# Reshaping a minibinder against an aspartyl protease

Let's begin with an arginine. It sat on a loop of our target, an aspartyl protease, offering a positive charge, a long flank and a backbone able to form hydrogen bonds.

The target sequence: MKQIKSLSDKRLIVECTVNGKPAHFLIDTGASVALIAEDKVKKYGLIKGRRFPGTIVGAGGEMKDVYYCNTFANLEGKDISQFLIADISGVRSSIKRETGLEILGIISLPQMKFVGIQIDANDNLIILE

The starting minibinder, 81 residues long: MRNLKVLGVDKIEPEQNPDGNLYFAYLKDKDTGEYLIGFLRLEDGVFVLIKARLAMKSIMETVLKTEFDEPPPEVQKLFVN

The two are predicted to dock like this:
């Protein structure tokens, strides 16, 4: 069991390693899908997988041209997978404005359940099983 | 050590695969029935398992509905390091 202090007291943000590079991820229990920024594919060497056959609807409307991400994000030794590569520029800008931090992606509730992530909101902690 | 079946592989574009020998793999644990995803490297005509991690079943079932009718012929033997 590991305890990770969030990088922000305003939003739950953790640092992962993606292809050897540090990257910030928003922990979002309100997200039903996990996402990684499409404009960061080259910077982080993200591997685009198969085209996602469904539809993703965000706050800004329907997302188009969504692909599975075959690259893993490593959080304190735990590999987190199955992100979708999509345009999340709106959320990234909002989080940057609120916290001063630039996020690469969003870890969703299904991923949290799958890998065993818990939240201690009182102490601003992310707990890995 | 897991007893793995290769369900299929996908190409990795040259930008992330300069030697042309790395493949993204979809796998099943034959003993537990669990799905995995990961990477294989083709070395001297044999696939070597580089990394495999458990995958969400719901996502795997969606992926497996497409384009695995003809698995790669090079997938004959896996070595787990």
């Amino acid at each position: 069991m590991k305890q990770i202090k969030s990088l922000s007291d305003k939003r739950l943000i953790v640092e992962c390693t993606v292809n050897g590079k540090p990257a910030h991820f928003l922990i979002d229990t309100g997200a039903s899908v996990a996402l990684i920024a499409e404009d960061k594919v080259k910077k982080y060497g993200l591997i685009k997988g198969r085209r996602f056959p469904g539809t993703i609807v965000g706050a800004g409307g329907e997302m188009k041209d969504v692909y599975y991400c075959n690259t893993f994000a490593n959080l304190e030794g735990k590999d987190i997978s199955q992100f979708l590569i999509a345009d999340i520029s709106g959320v990234r800008s909002s989080i940057k404005r609120e916290t001063g931090l630039e996020i690469l992606g969003i870890i969703s509730l299904p991923q949290m359940k799958f890998v065993g992530i818990q939240i201690d909101a009182n102490d601003n902690l992310i707990i890995l099983e | 050590m897991r007893n793995l079946k290769v369900l299929g592989v996908d190409k990795i574009e040259p930008e992330q695969n300069p030697d042309g020998n790395l493949y993204f793999a979809y796998l099943k644990d034959k003993d537990t029935g669990e799905y995995l995803i990961g990477f294989l490297r083709l070395e001297d005509g044999v696939f070597v398992l580089i990394k495999a991690r458990l995958a969400m079943k719901s996502i795997m079932e969606t992926v497996l509905k497409t384009e695995f009718d003809e698995p790669p012929p090079e997938v004959q033997k896996l070595f787990v390091n």

Every structure and binding effect here was inferred by computation, and none was observed experimentally.

That arginine was R50, and the binder met it with D10, T66 and F68. Nearby, the binder's I12, Q16 and F39 gathered around target I47, while F24 lay against target N70. Binder I37, K51 and R53 bordered target F72, the latter two forming salt bridges with target D79. Binder L54 and M56 reached target F114, and a helix laid I59 and V63 against target Y68.

Each design added its swaps to the best design so far, and they were carried forward only if predicted binding improved.

## 1. K51E/L54N/V63W

With K51E/L54N/V63W, predicted affinity fell sharply, and the binder could not be placed reliably. Consider the old contacts: K51 had paired with target D79, which glutamate would probably repel. Asparagine made the partner of target F114 polar, and tryptophan added bulk beside target Y68. Any of these could have hurt.

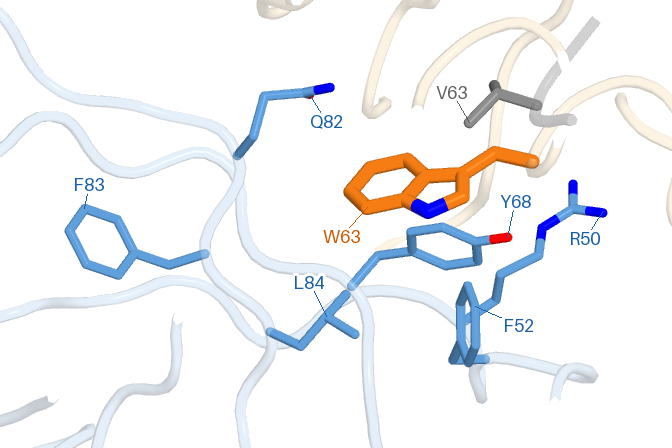
V63W near target R50, Y68 and Q82, with the old side chain gray, the new one orange and target residues blue. Here and below, any dashes link polar atoms that lie close in one sampled model; a bond that most other predictions lack is treated as absent in the text.

## 2. F24S/I37T/F39Y

F24S/I37T/F39Y gave a poorer predicted binder. S24 still met target N70, Y39 hydrogen-bonded to that residue's backbone, and T37 bonded to target Y68. But position 37 gave up target F72 and Q82, and binder Q16 shifted from target I47 to G45. The new hydrogen bonds apparently did not repay the lost packing.

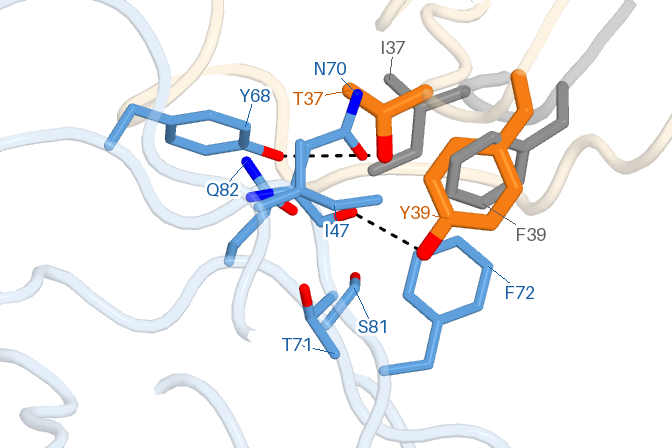
F39Y and I37T with target I47, Y68, N70 and F72.

## 3. F24Y/R53I/T62M

Predicted binding was greatly reduced by F24Y/R53I/T62M. Isoleucine could not keep arginine's salt bridge to target D79, and the other swaps enlarged side chains facing target N70 and P53. Without a trustworthy model of the complex, the cause stayed open.

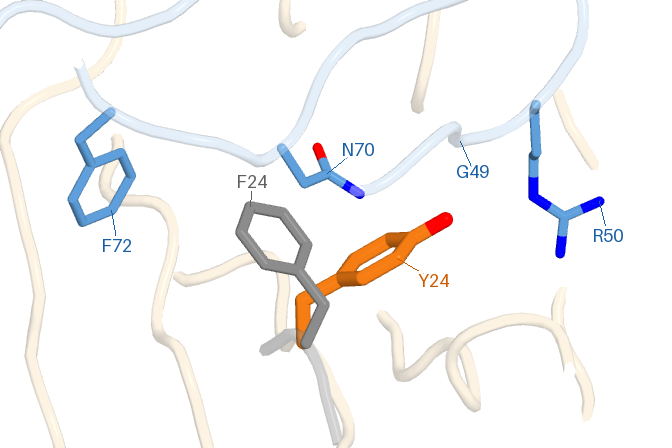
F24Y beside target R50, N70 and F72.

## 4. F24W/M60Q/T66S

Next came F24W/M60Q/T66S, and predicted affinity was much lower. No dependable arrangement emerged. Tryptophan may have crowded target N70, or serine may have loosened the loop where T66 had hydrogen-bonded to target R50. M60, on the helix, had only grazed target Q82.

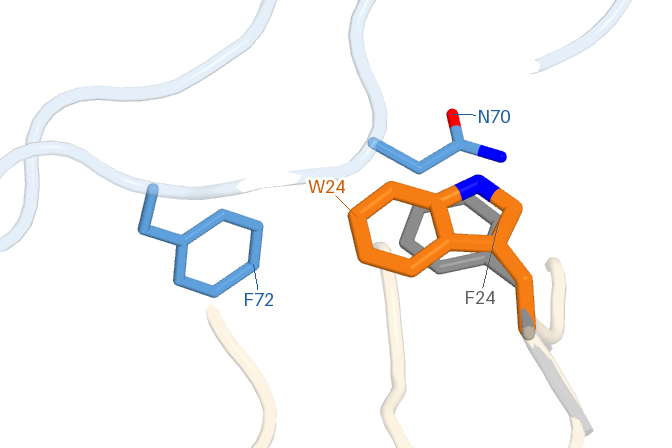
F24W overlaid on the earlier design's pose, with target N70 and F72.

## 5. E67P

With E67P, predicted affinity rose, making this the best design so far. This loop position only brushed target R50 before and after, so the contacts did not explain the gain. Proline restricts the backbone, and it may have steadied its neighbours T66 and F68, which both engaged that arginine. P67 was carried forward.

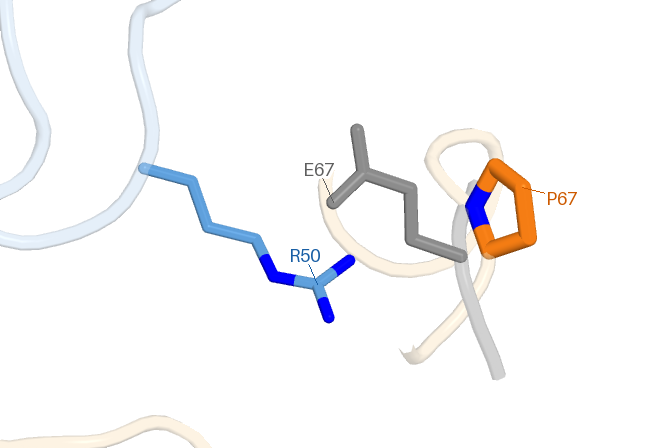
E67P next to target R50.

## 6. I59S/V63E/T66D

I59S/V63E/T66D made a far poorer predicted binder, whose placement was uncertain. On the helix, I59 and V63 had covered target Y68, and a small polar serine and a charged glutamate probably suited that ring badly. Aspartate also altered the loop whose backbone had bonded to target R50.

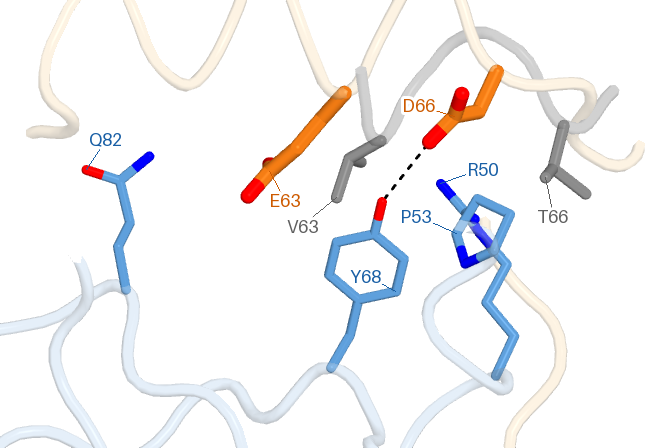
V63E and T66D with target R50, P53, Y68 and Q82.

## 7. I37M/A55V/T62A

Predicted affinity fell steeply with I37M/A55V/T62A. In its loop, V55 made firmer contact with target Q82 than alanine had. However, M37 only skimmed target F72, where isoleucine had sat snugly, and A62 lost threonine's contact with target P53. Those losses plausibly outweighed the gain.

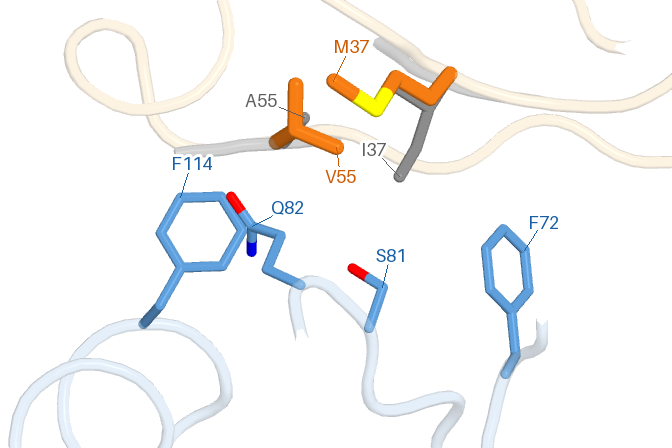
I37M and A55V among target F72, S81, Q82 and F114.

## 8. Q16H

Q16H left predicted binding essentially unchanged. Histidine kept this loop against target G45 and I47 and added a hydrogen bond to the backbone of L46. Elsewhere, binder V63 gained packing with target R50, while binder I12 and M56 lost theirs with target I47 and Q82, respectively. The changes may have cancelled out, and Q16 stayed.

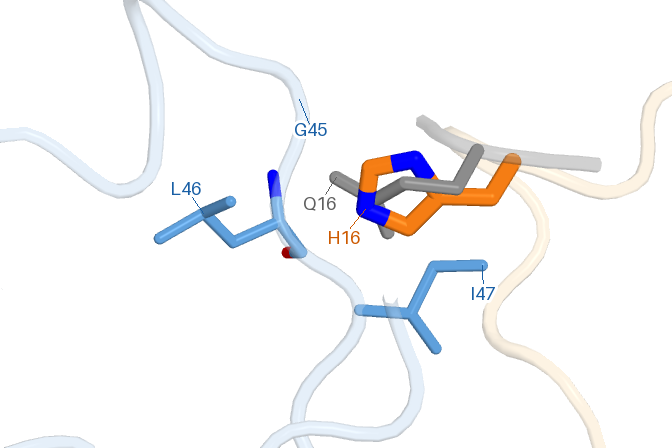
Q16H alongside target G45, L46 and I47.

## 9. L54V/M56L/T66E

For L54V/M56L/T66E, predicted affinity was far lower. V54 still met target F114, and the backbone hydrogen bonds from positions 56 and 66 survived. But notice the reach: methionine had spanned target Q82, P110 and F114, whereas leucine rested against F114 alone. That was a likely contributor, although it was never tested separately.

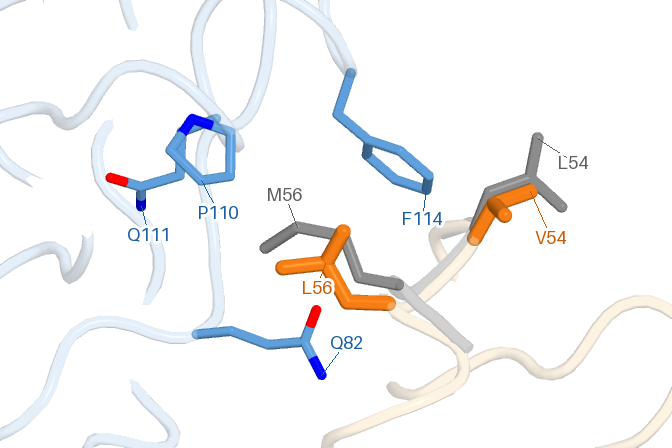
M56L and L54V facing target Q82, P110 and F114.

## 10. F24Q/I37S/R53I

F24Q/I37S/R53I strongly reduced predicted binding. Q24 hydrogen-bonded to target N70 and the backbone of K48, and S37 to target Y68. Meanwhile, position 37 let go of target F72 and Q82, and I53 stayed against target F72 and D79 without the salt bridge. As in design 2, extra hydrogen bonds seemed a poor trade for hydrophobic side chains on these strands.

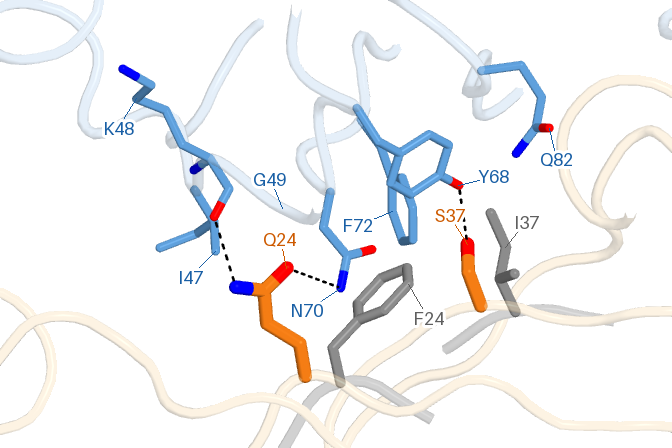
I37S and F24Q with target K48, Y68, N70 and F72.

## 11. D10R/L54M/L64E

D10R/L54M/L64E produced a much poorer predicted binder, with no convincing docked structure. D10, on the first strand, had formed a salt bridge with target R50, so arginine there would set like charges together. That was a natural suspect, but the swaps also replaced the partner of target F114 and a helix leucine at the interface's fringe.

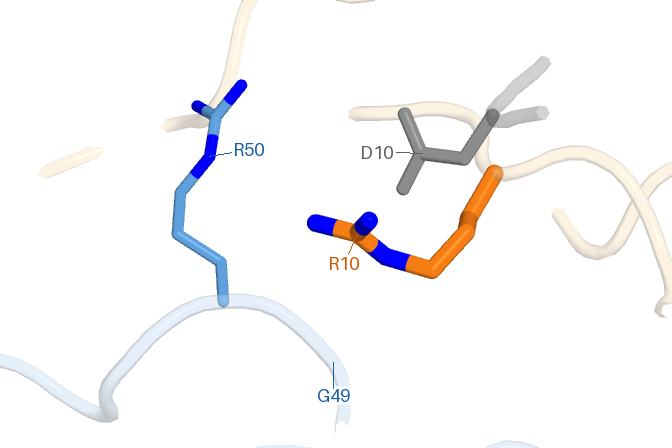
D10R near target G49 and R50.

## 12. D10L/F24H/F68Y

After D10L/F24H/F68Y, predicted affinity fell a long way, and the binding geometry was unresolved. Leucine removed the charge that had paired with target R50, while the rings facing target N70 and R50 became more polar. The individual effects could not be separated.

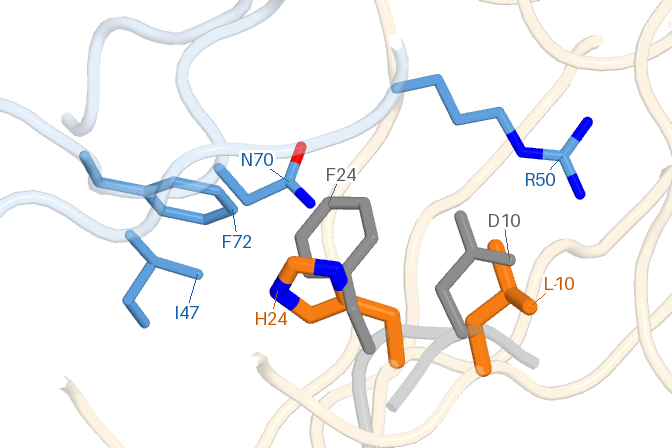
F24H and D10L overlaid on the earlier design's pose, with target I47, R50, N70 and F72.

## 13. D10A

With D10A alone, predicted binding was greatly reduced. The binder no longer had a reliable position on the target. Alanine brought neither bulk nor a repelling charge, so the simplest reading was that the salt bridge to target R50 anchored the interface. Losing it might also have been enough to account for designs 11 and 12.

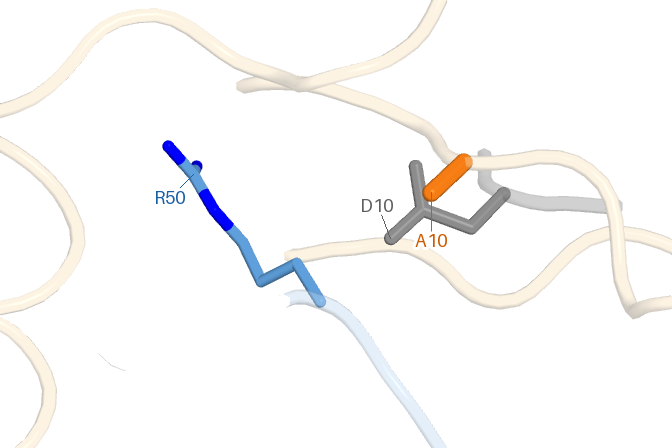
D10A opposite target R50.

## 14. F39T

F39T gave much lower predicted affinity. Phenylalanine had extended from the third strand to target I47. Threonine scarcely reached it, and binder Q16 lost its contact there too. This single swap suggested that the ring both covered a hydrophobic spot and supported the neighbouring loop.

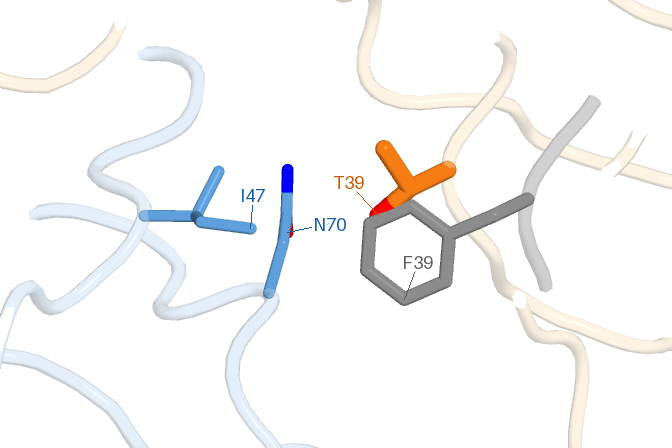
F39T with target I47 and N70.

## 15. R53V/L54P/I59F

Predicted binding was improved by R53V/L54P/I59F, which became the best design so far. Each position kept its partners: V53 met target F72 and D79, though without a salt bridge, P54 met target F114, and F59 met target Y68 and Q82. Binder D10 gained a hydrogen bond to target N70, and binder Q16 bonded to the backbone of target G45 and L46, while binder I37 lost target Q82.

Perhaps phenylalanine fitted the tyrosine better, or proline stiffened the end of the strand. No swap could take sole credit, and all three were carried forward.

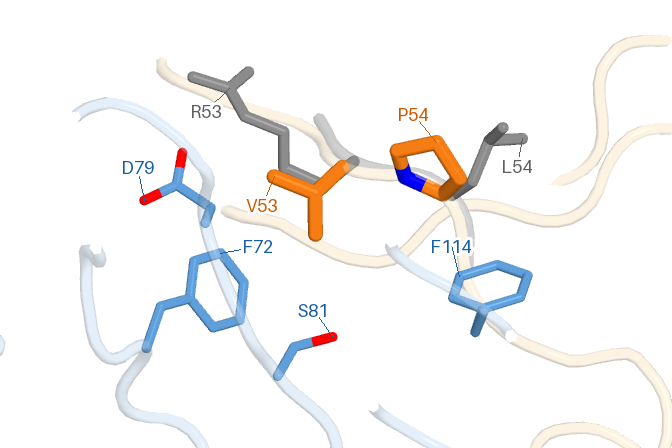
R53V and L54P beside target F72, D79, S81 and F114.

## 16. V53A/F59S/F68M

V53A/F59S/F68M was a far poorer predicted binder. Alanine kept target F72 but lost D79, and serine kept target Q82 but lost Y68. Binder M68 still lay along target R50. New contacts appeared with target S81 and P53, but binder D10 lost its bond to target N70, and binder F39 parted from target F72. The smaller side chains probably left the aromatic surface underfilled.

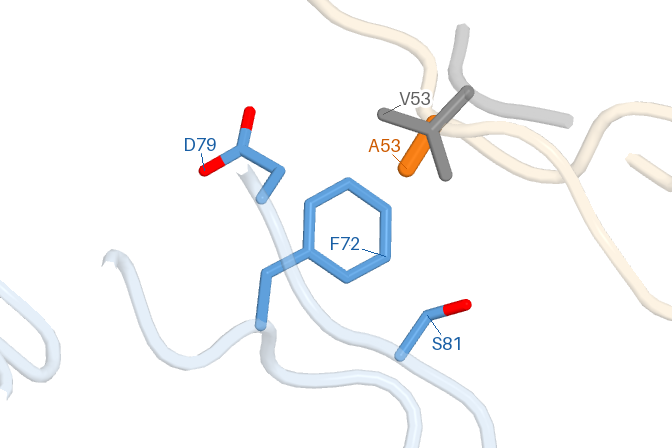
V53A near target F72, D79 and S81.

## 17. I12L

With I12L, predicted binding was about the same. Leucine took over this loop's contact with target I47, although binder F39 slipped away from target F72. Either hydrophobic shape seemed acceptable, and I12 was retained.

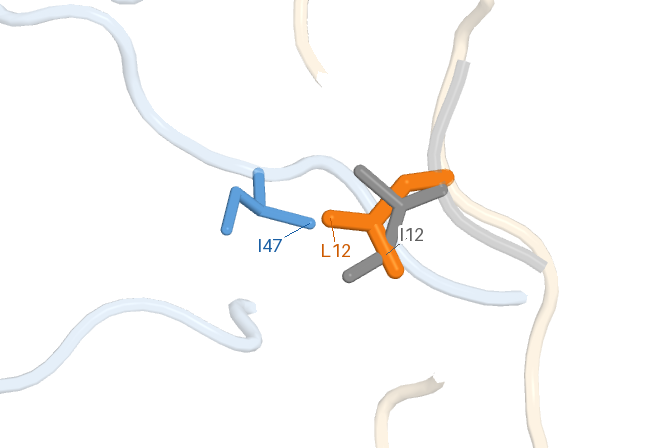
I12L next to target I47.

## 18. Y26Q/V53F/F59T

Y26Q/V53F/F59T lowered predicted affinity drastically and left the binder's position in doubt. Y26 had been only marginally in touch with target R50 and N70. Phenylalanine may have fitted poorly beside target F72 and D79, and threonine offered target Y68 less hydrophobic surface.

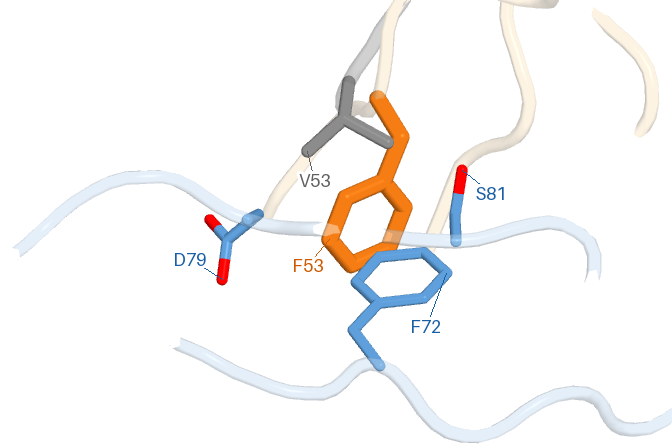
V53F overlaid on the earlier design's pose, with target F72, D79 and S81.

## What this target wanted from a binder

The best design overall was design 15, carrying R53V/L54P/I59F/E67P, and its predicted affinity was far higher than that of the start.

Its sequence: MRNLKVLGVDKIEPEQNPDGNLYFAYLKDKDTGEYLIGFLRLEDGVFVLIKAVPAMKSFMETVLKTPFDEPPPEVQKLFVN

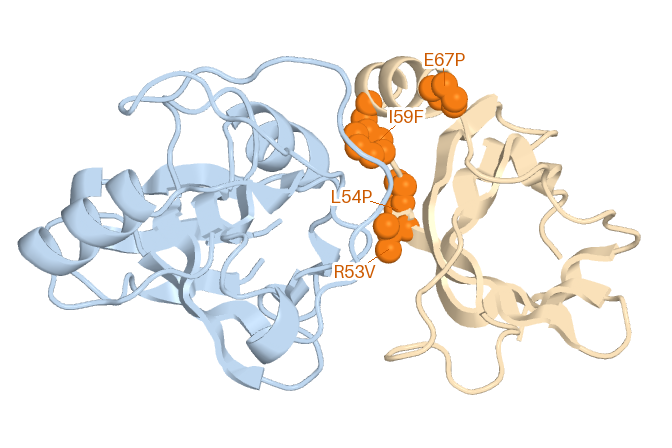
The whole final complex, with the target pale blue, the binder pale orange and the side chains from R53V/L54P/I59F/E67P as orange spheres.

So what should we take away? The clearest evidence came from single swaps. The predictions favored aspartate at binder position 10 to pair with target R50, a large hydrophobic ring at 39 over target I47, and proline in the loop at 67. They tolerated leucine at 12 and histidine at 16.

The combined swaps gave softer lessons. The predictions favored hydrophobic binder residues around the target's rings: F24, I37 and V53 at target F72, F59 and V63 at target Y68, and P54 and the long M56 at target F114. The best design also kept binder K51 paired with target D79, along with backbone hydrogen bonds to target R50 and Q82, while the salt bridge from binder position 53 was dispensable in that combination.

What to avoid, on these predictions, was removing the charge at binder position 10, shrinking 39, or putting small polar side chains at 24, 37 or 59. Designs that traded hydrophobic packing for new hydrogen bonds on the strands were poorer predicted binders.